The target was sulfur reduction protein DsrE from Lactobacillales.

Target sequence: MLKRVIFHVHEMKDWETILPTIQNALNDVEDLQVIVLANGRAVRVAVREEFHQSLEKLVKQGVTIELCQHALQAQGFDPEMVNNRLFTPITSGIAELINRQHDGYAYIRA

Starting minibinder sequence: NNLSPADQTLLIQSYLRWLERRFSPAQTEAIRRKLQSPRVRRRVLRRFADFLFNGDGDAEAVDANGETAADRLKRRIAEHLLAGNFDAV

Predicted structure:
Amino acid sequence: MLKRVIFHVHEMKDWETILPTIQNALNDVEDLQVIVLANGRAVRVAVREEFHQSLEKLVKQGVTIELCQHALQAQGFDPEMVNNRLFTPITSGIAELINRQHDGYAYIRA
Amino acid sequence: NNLSPADQTLLIQSYLRWLERRFSPAQTEAIRRKLQSPRVRRRVLRRFADFLFNGDGDAEAVDANGETAADRLKRRIAEHLLAGNFDAV
């Protein structure tokens, strides 16, 4: 049975902890669909190149990495210009969290 | 705190689009021309990097004018560039 989880990252400091946690979830849970949603200051990861290799590895395993457009704009990014091979801008982080949990996604806050 | 060339392009192009929505075409073009100078571009990018790597304030908070901290930074830079005050950037 397909299992689904959305990980929520709000602060830049939480990326170091959540990335290995996501990899453990992929290794330990069969048929797991993973979304990672960043909002707040965590969207600064878009220019934090030290994380991009790890994020690319997760994307290659089917993880979707979402960045809240409101947060991106607040950090000075145009959401249309963010690297969409690695990141998926989404209109509203709070709506995404609500909708995914209504769709049966487990919620894990970094 | 180093921005890759792609990230530098992202930030400069994001800034130019932000300007187009808030400043006249003549003002935006004047700033665009100044950003062709590598020295001006590096100083502006250093200010953006400092905000992105070292800023701890609530970035999504808006002031009475509806502007975030990033908006105020971008407006301040624009005003200095238009006034020819490179050292204040």

All structures and binding outcomes described here were computed rather than measured.

Versus the starting binder, the R21G/N54Y mutant was predicted to bind more strongly. Binder R21, in helix 1, had only grazed target D78, and G21 made no lasting contact. Position 54, in helix 3, had no stable target contact before or after. The contacts did not explain the gain. This mutant became the parent sequence.

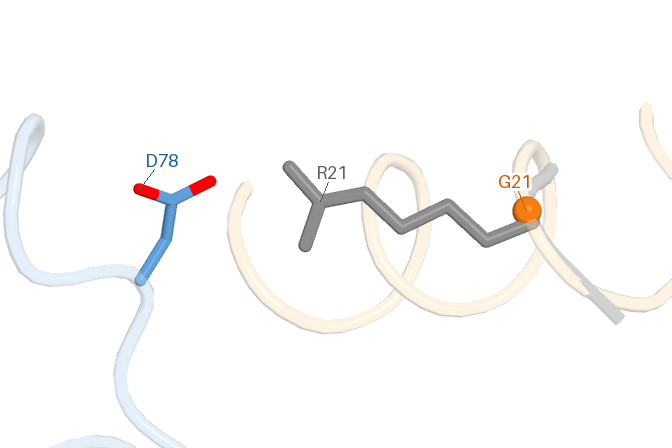
R21G beside target D78, with the old side chain gray, the new one orange and target residues blue. Dashes in these pictures mark polar contacts in a single prediction; the text counts only contacts that most of the models share.

A59T was evaluated for its effect on binding, and the prediction was favorable. In this binder loop, alanine had only brushed target A74 and Q75. Threonine packed against target R41 and Q75 and hydrogen-bonded to Q75, so its added methyl and hydroxyl probably made a marginal position useful. A59T was carried forward.

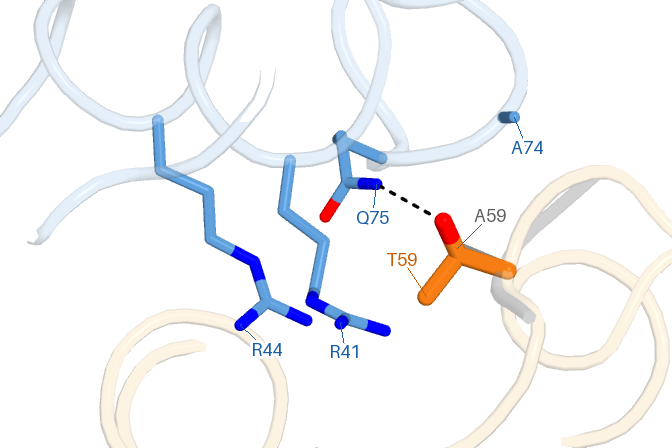
A59T with target R41, R44, A74 and Q75.

Binding was examined for S14Q, and the computed result was a large loss relative to the parent sequence. Binder S14, in helix 1, had rested against target F77 and D78 and hydrogen-bonded to the D78 backbone. Glutamine bonded instead to the backbone of target G76 and F77, while packing at target V47 and E49 was reduced. The longer side chain probably did not fit the close approach that serine allowed.

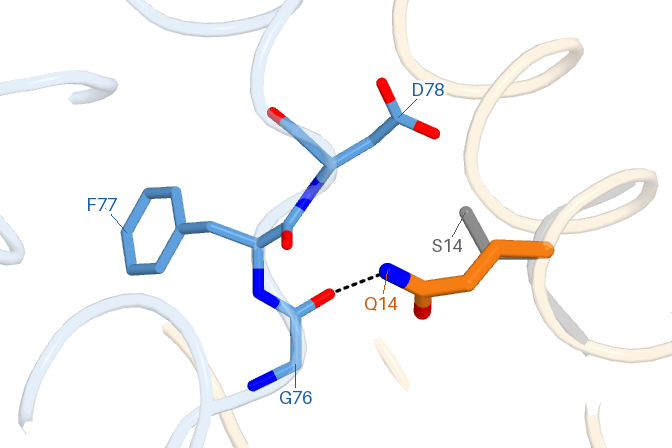
S14Q with target G76, F77 and D78, the old binder overlaid on the new pose.

Versus the parent sequence, Q13F was predicted to be a much weaker binder. Binder Q13, in helix 1, had lain against target M81. Phenylalanine found no stable partner, and binder R17 also lost its packing on M81. Extra hydrophobic bulk near a methionine did not translate into better packing.

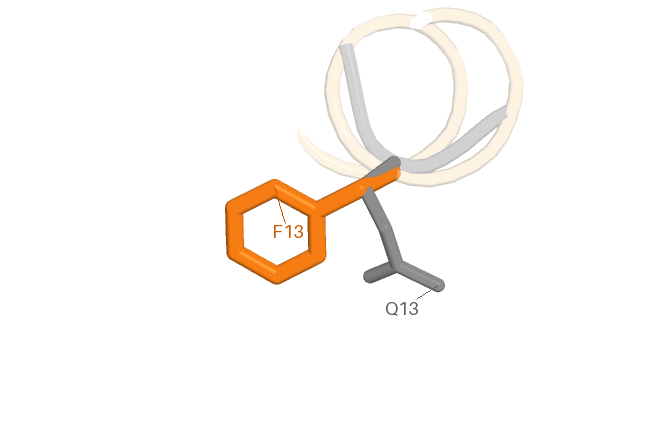
Q13F, with no target residue near enough to be drawn.

R17F/L52E was evaluated, and the prediction was strongly unfavorable. The mutant could not be placed reliably on the target. Binder R17 had formed salt bridges with target D78 and E80, and binder L52, in helix 3, had packed against target Q75 and F77. Removing a complementary charge and putting a charge into a packing site could each have hurt.

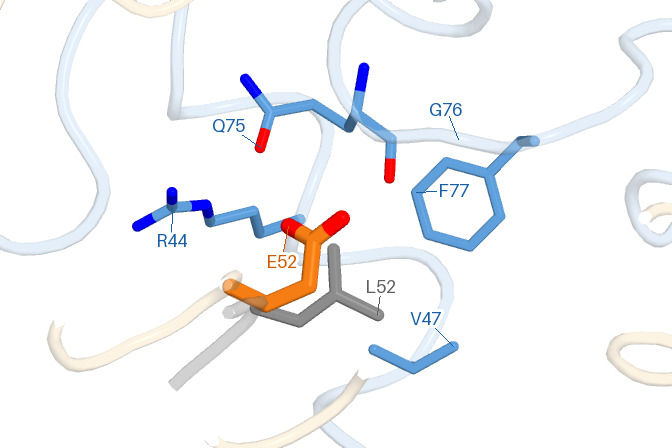
L52E with target R44, V47, Q75, G76 and F77, the mutant overlaid on the earlier pose.

For R17M/L52V/T59I, the computed result was a large loss of binding. No dependable binding geometry emerged. The mutations removed the binder's charge facing target D78 and E80, shortened the leucine beside target F77 and deleted the hydroxyl at target Q75. Their separate costs could not be resolved.

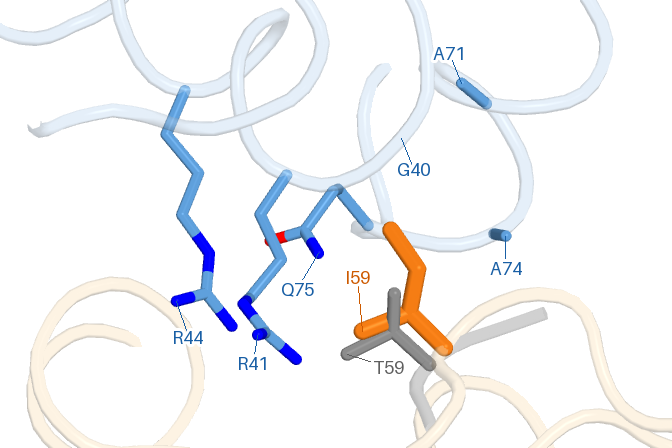
T59I with target G40, R41, R44, A71, A74 and Q75.

Versus the parent sequence, D7S was predicted to be the stronger binder. Binder D7, in helix 1, had held a negative charge close to target E49. Serine kept the packing against target V47 and hydrogen-bonded to E49, probably replacing repulsion with attraction. Binder L52 also gained packing against target R44. D7S joined the parent sequence.

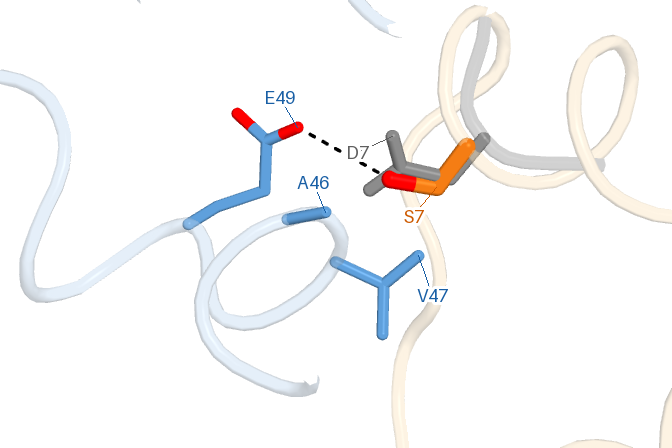
D7S with target A46, V47 and E49.

L52E/D56W was evaluated, and the predicted effect was strongly unfavorable. Binder E52 formed a salt bridge with target R44 but gave up leucine's packing and backbone hydrogen bond. In the following loop, binder W56 lost the backbone hydrogen bond to target R41, and the binder shifted on the target. The new charge pair apparently could not offset these losses.

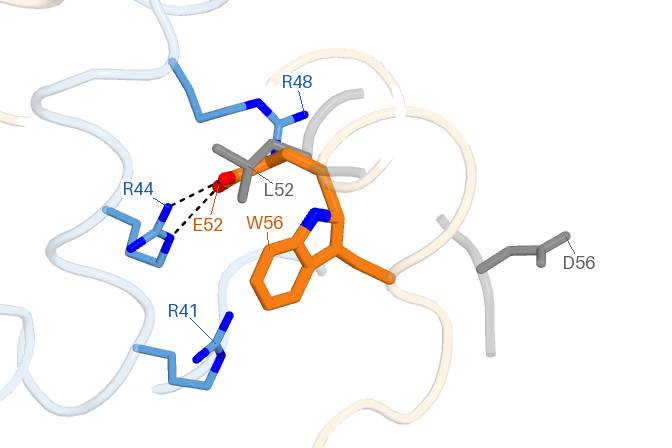
L52E/D56W with target R41, R44 and R48, the old binder overlaid on the new pose.

Binding was examined for R17K/G55Y/K74Q, and the computed result was a gain. Binder K17 kept the salt bridges to target D78 and E80, without arginine's packing. Binder Y55 retained the loop's backbone hydrogen bond to target R44, and binder position 74, in helix 4, still only skimmed target G76. No new contact explained the gain, and all three mutations were carried forward together.

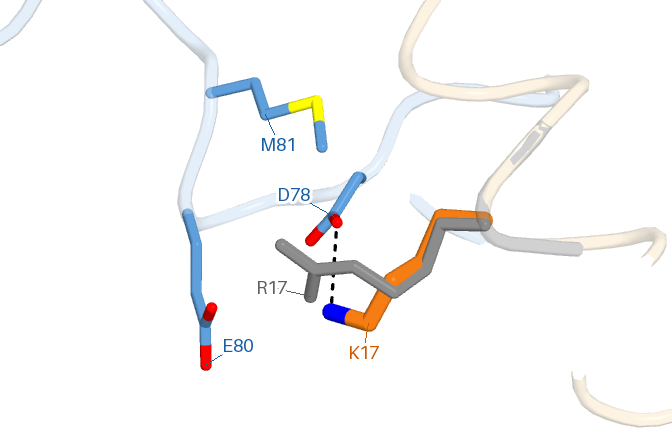
R17K with target D78, E80 and M81.

Versus the parent sequence, L52Q/E60Y was expected to bind far more weakly. Binder Q52 hydrogen-bonded to target Q75 and touched V47 and F77, but no longer packed against R44 or Q75. Binder loop residue Y60 packed against target G40, A71 and A74, which glutamate had only grazed, and bonded to the G40 backbone. Binder L3 lost target V47. Losing leucine's nonpolar fit may have outweighed the additions, though neither mutation was isolated.

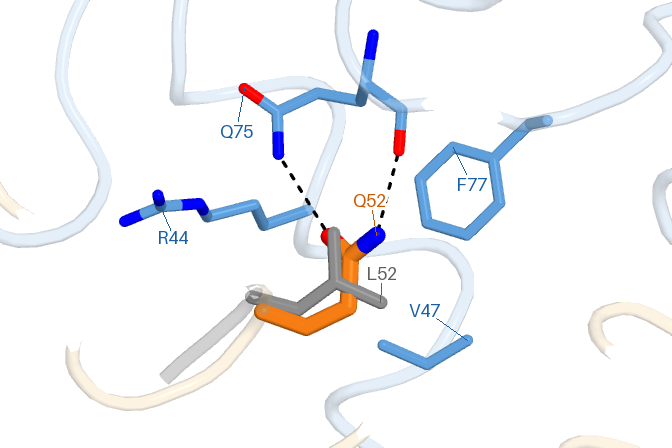
L52Q with target R44, V47, Q75 and F77.

Q74D was evaluated, and the prediction was unfavorable. Binder Q74 had made glancing contact with target G76, whereas the shorter, negatively charged aspartate made none that persisted. So small a contact change did not clearly explain the loss.

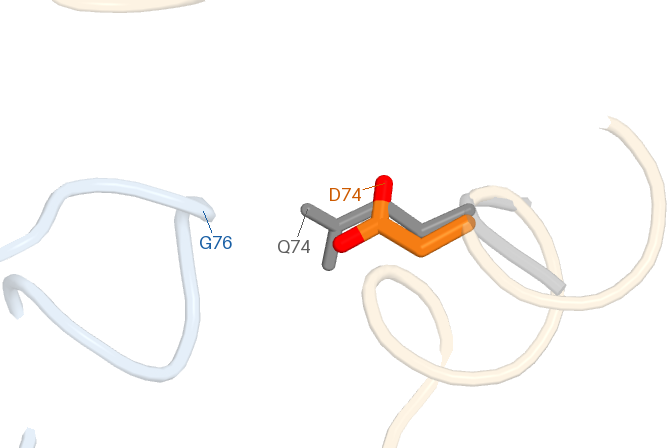
Q74D beside target G76.

For G21K, the computed result was approximate parity with the parent sequence. Binder K21 brushed target D78, and binder K17 gained packing against target D78 and M81. The added positive charge formed no salt bridge and was probably too peripheral to matter. G21 was retained.

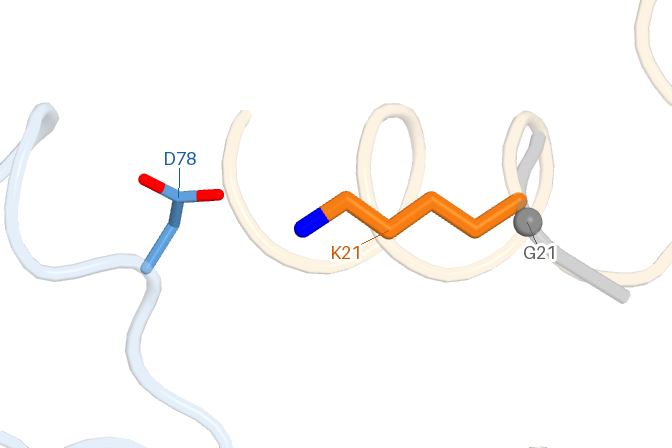
G21K beside target D78.

Versus the parent sequence, S7Q was predicted to bind much more weakly. Glutamine preserved serine's contacts with target V47 and E49 and added a hydrogen bond to the V47 backbone. However, binder L3, S4 and L10 lost packing against target V47, E49 and V82, respectively. The longer side chain probably disturbed the seating of its neighbors.

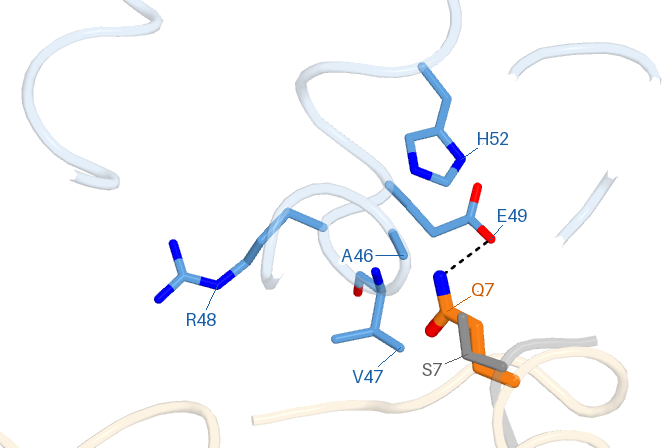
S7Q with target A46, V47, R48, E49 and H52.

Q13N was evaluated, and the predicted effect was about neutral. Asparagine still lay against target M81, and binder K17 gained packing against target D78 and M81. The shorter amide seemed an adequate substitute, but the parent sequence kept Q13.

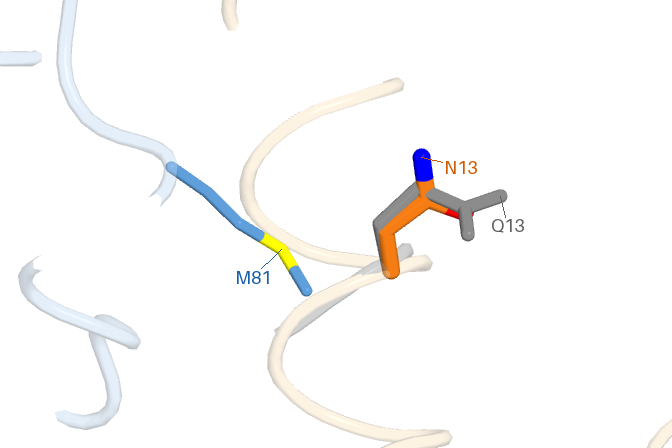
Q13N beside target M81.

Binding was examined for S14Q/D58N/E60D, and the computed result was a large loss. Binder Q14 again gave up the target D78 backbone for that of G76, and binder L10 lost target F77 and V82. The loop mutations at 58 and 60 removed only faint contacts. Since S14Q alone had been very costly, it probably sufficed to explain this result.

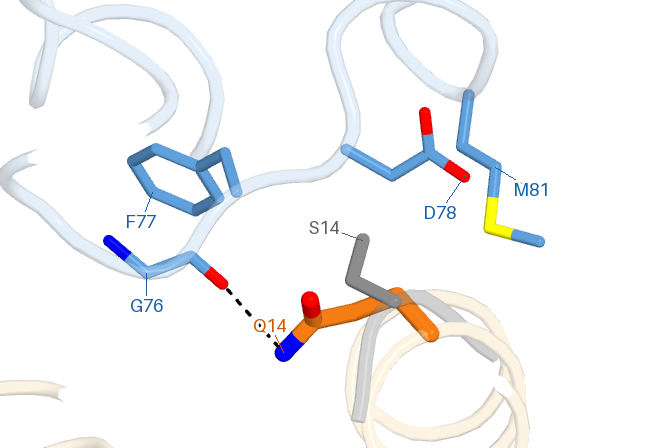
S14Q with target G76, F77, D78 and M81.

Versus the parent sequence, L52W was predicted to be a far weaker binder. Tryptophan kept leucine's packing partners and reached target V47, but the backbone hydrogen bond to target R44 disappeared, as did the bond from binder T59 to target Q75. Despite new contacts elsewhere, the large ring probably disrupted the surrounding polar network.

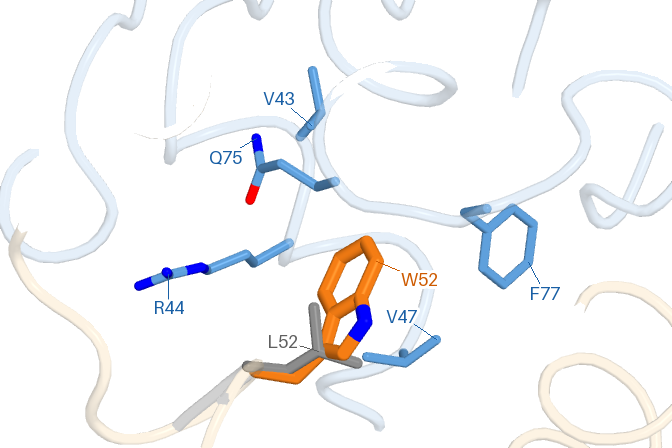
L52W with target V43, R44, V47, Q75 and F77.

Q13N/D56E/A70G was evaluated, and the prediction was roughly neutral. Binder N13 still met target M81, and binder E56 kept the bond to target R41, which used the binder's backbone. Binder G70, in helix 4, shed only marginal contacts. Binder S7 lost its hydrogen bond to target E49 while binder K17 gained packing, perhaps balancing out. The parent sequence was unchanged.

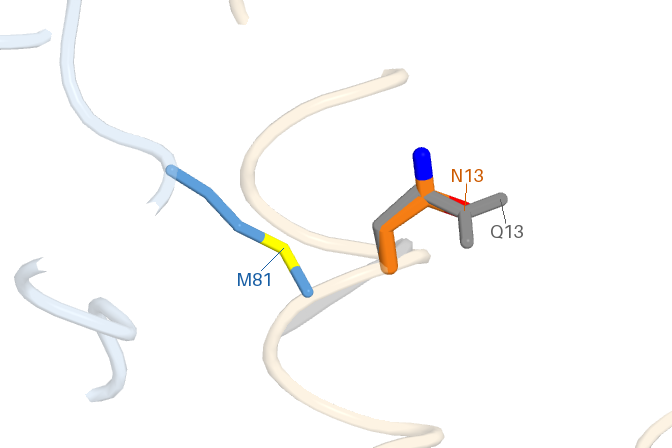
Q13N beside target M81.

For S4Y/S7Y/Q13A, the computed result was a large loss of binding. The mutant's placement on the target was uncertain. Binder S4 and S7 had both hydrogen-bonded to target E49, and tyrosines may have been too bulky there. Alanine may also have been too short to reach target M81.

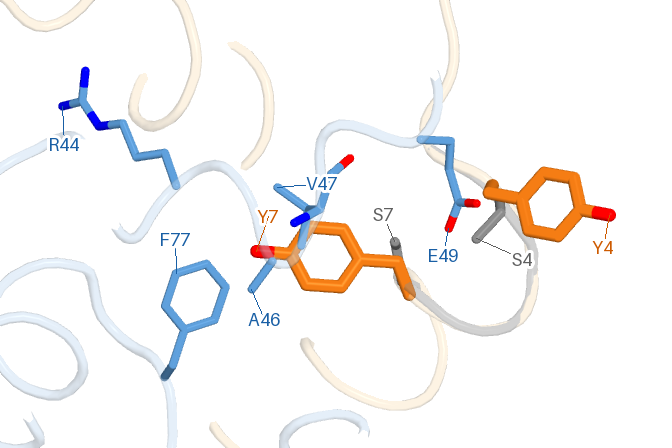
S4Y/S7Y with target R44, A46, V47, E49 and F77, the mutant overlaid on the earlier pose.

Versus the parent sequence, F51Y/Q74Y was predicted to be the weaker binder. Binder Y51, in helix 3, kept phenylalanine's contacts with target R44 and Q75, and binder Y74 gained packing and a hydrogen bond at target G76. Binder L52, however, lost its packing against target Q75, a possible cause that could not be assigned to either mutation.

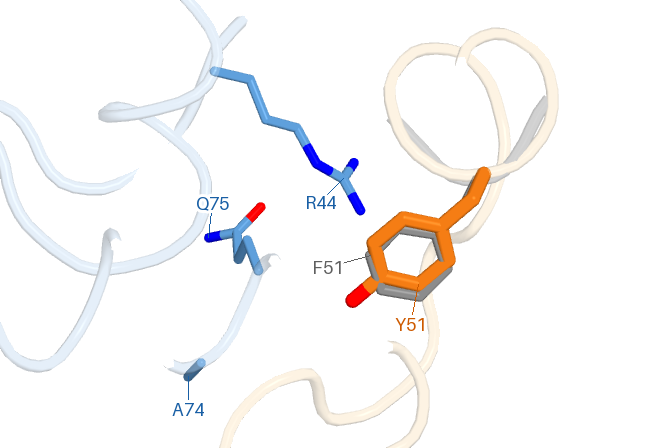
F51Y with target R44, A74 and Q75.

The best design overall carried D7S/R17K/R21G/N54Y/G55Y/A59T/K74Q. It was predicted to bind far better than the starting binder, with a confidently modelled interface.

Final sequence: NNLSPASQTLLIQSYLKWLEGRFSPAQTEAIRRKLQSPRVRRRVLRRFADFLFYYDGDTEAVDANGETAADRLQRRIAEHLLAGNFDAV

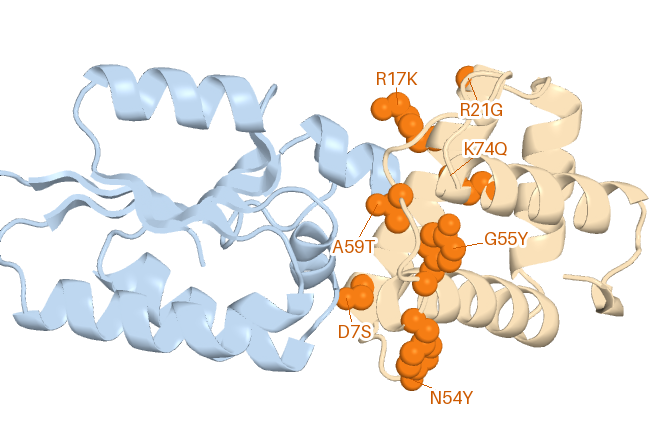
The final complex, with the target pale blue, the binder pale orange and side chains that differ from the start as orange spheres.

Along and just before binder helix 1, the predictions favored small polar side chains: S4 and S7 at target E49, and S14 at the target D78 backbone. Binder L3, L10 and L11 covered the nonpolar surface of target V47, F77, M81 and V82. The favored designs also had an amide at position 13 against target M81 and a positive charge at 17 facing target D78 and E80.

In helix 3 and the following loop, the predictions favored leucine at 52 against target R44, Q75 and F77, and threonine at 59 bonding to target Q75. The binder backbone at 51, 52 and 55–57 engaged target R44 and R41. The predictions argued against an acid at 7 or 74, glutamine at 7 or 14, and an aromatic ring at 13 or 52. Polar replacements at 52 also fared poorly, though they appeared only in combinations. Added contacts generally did not help when they displaced existing packing or backbone hydrogen bonds.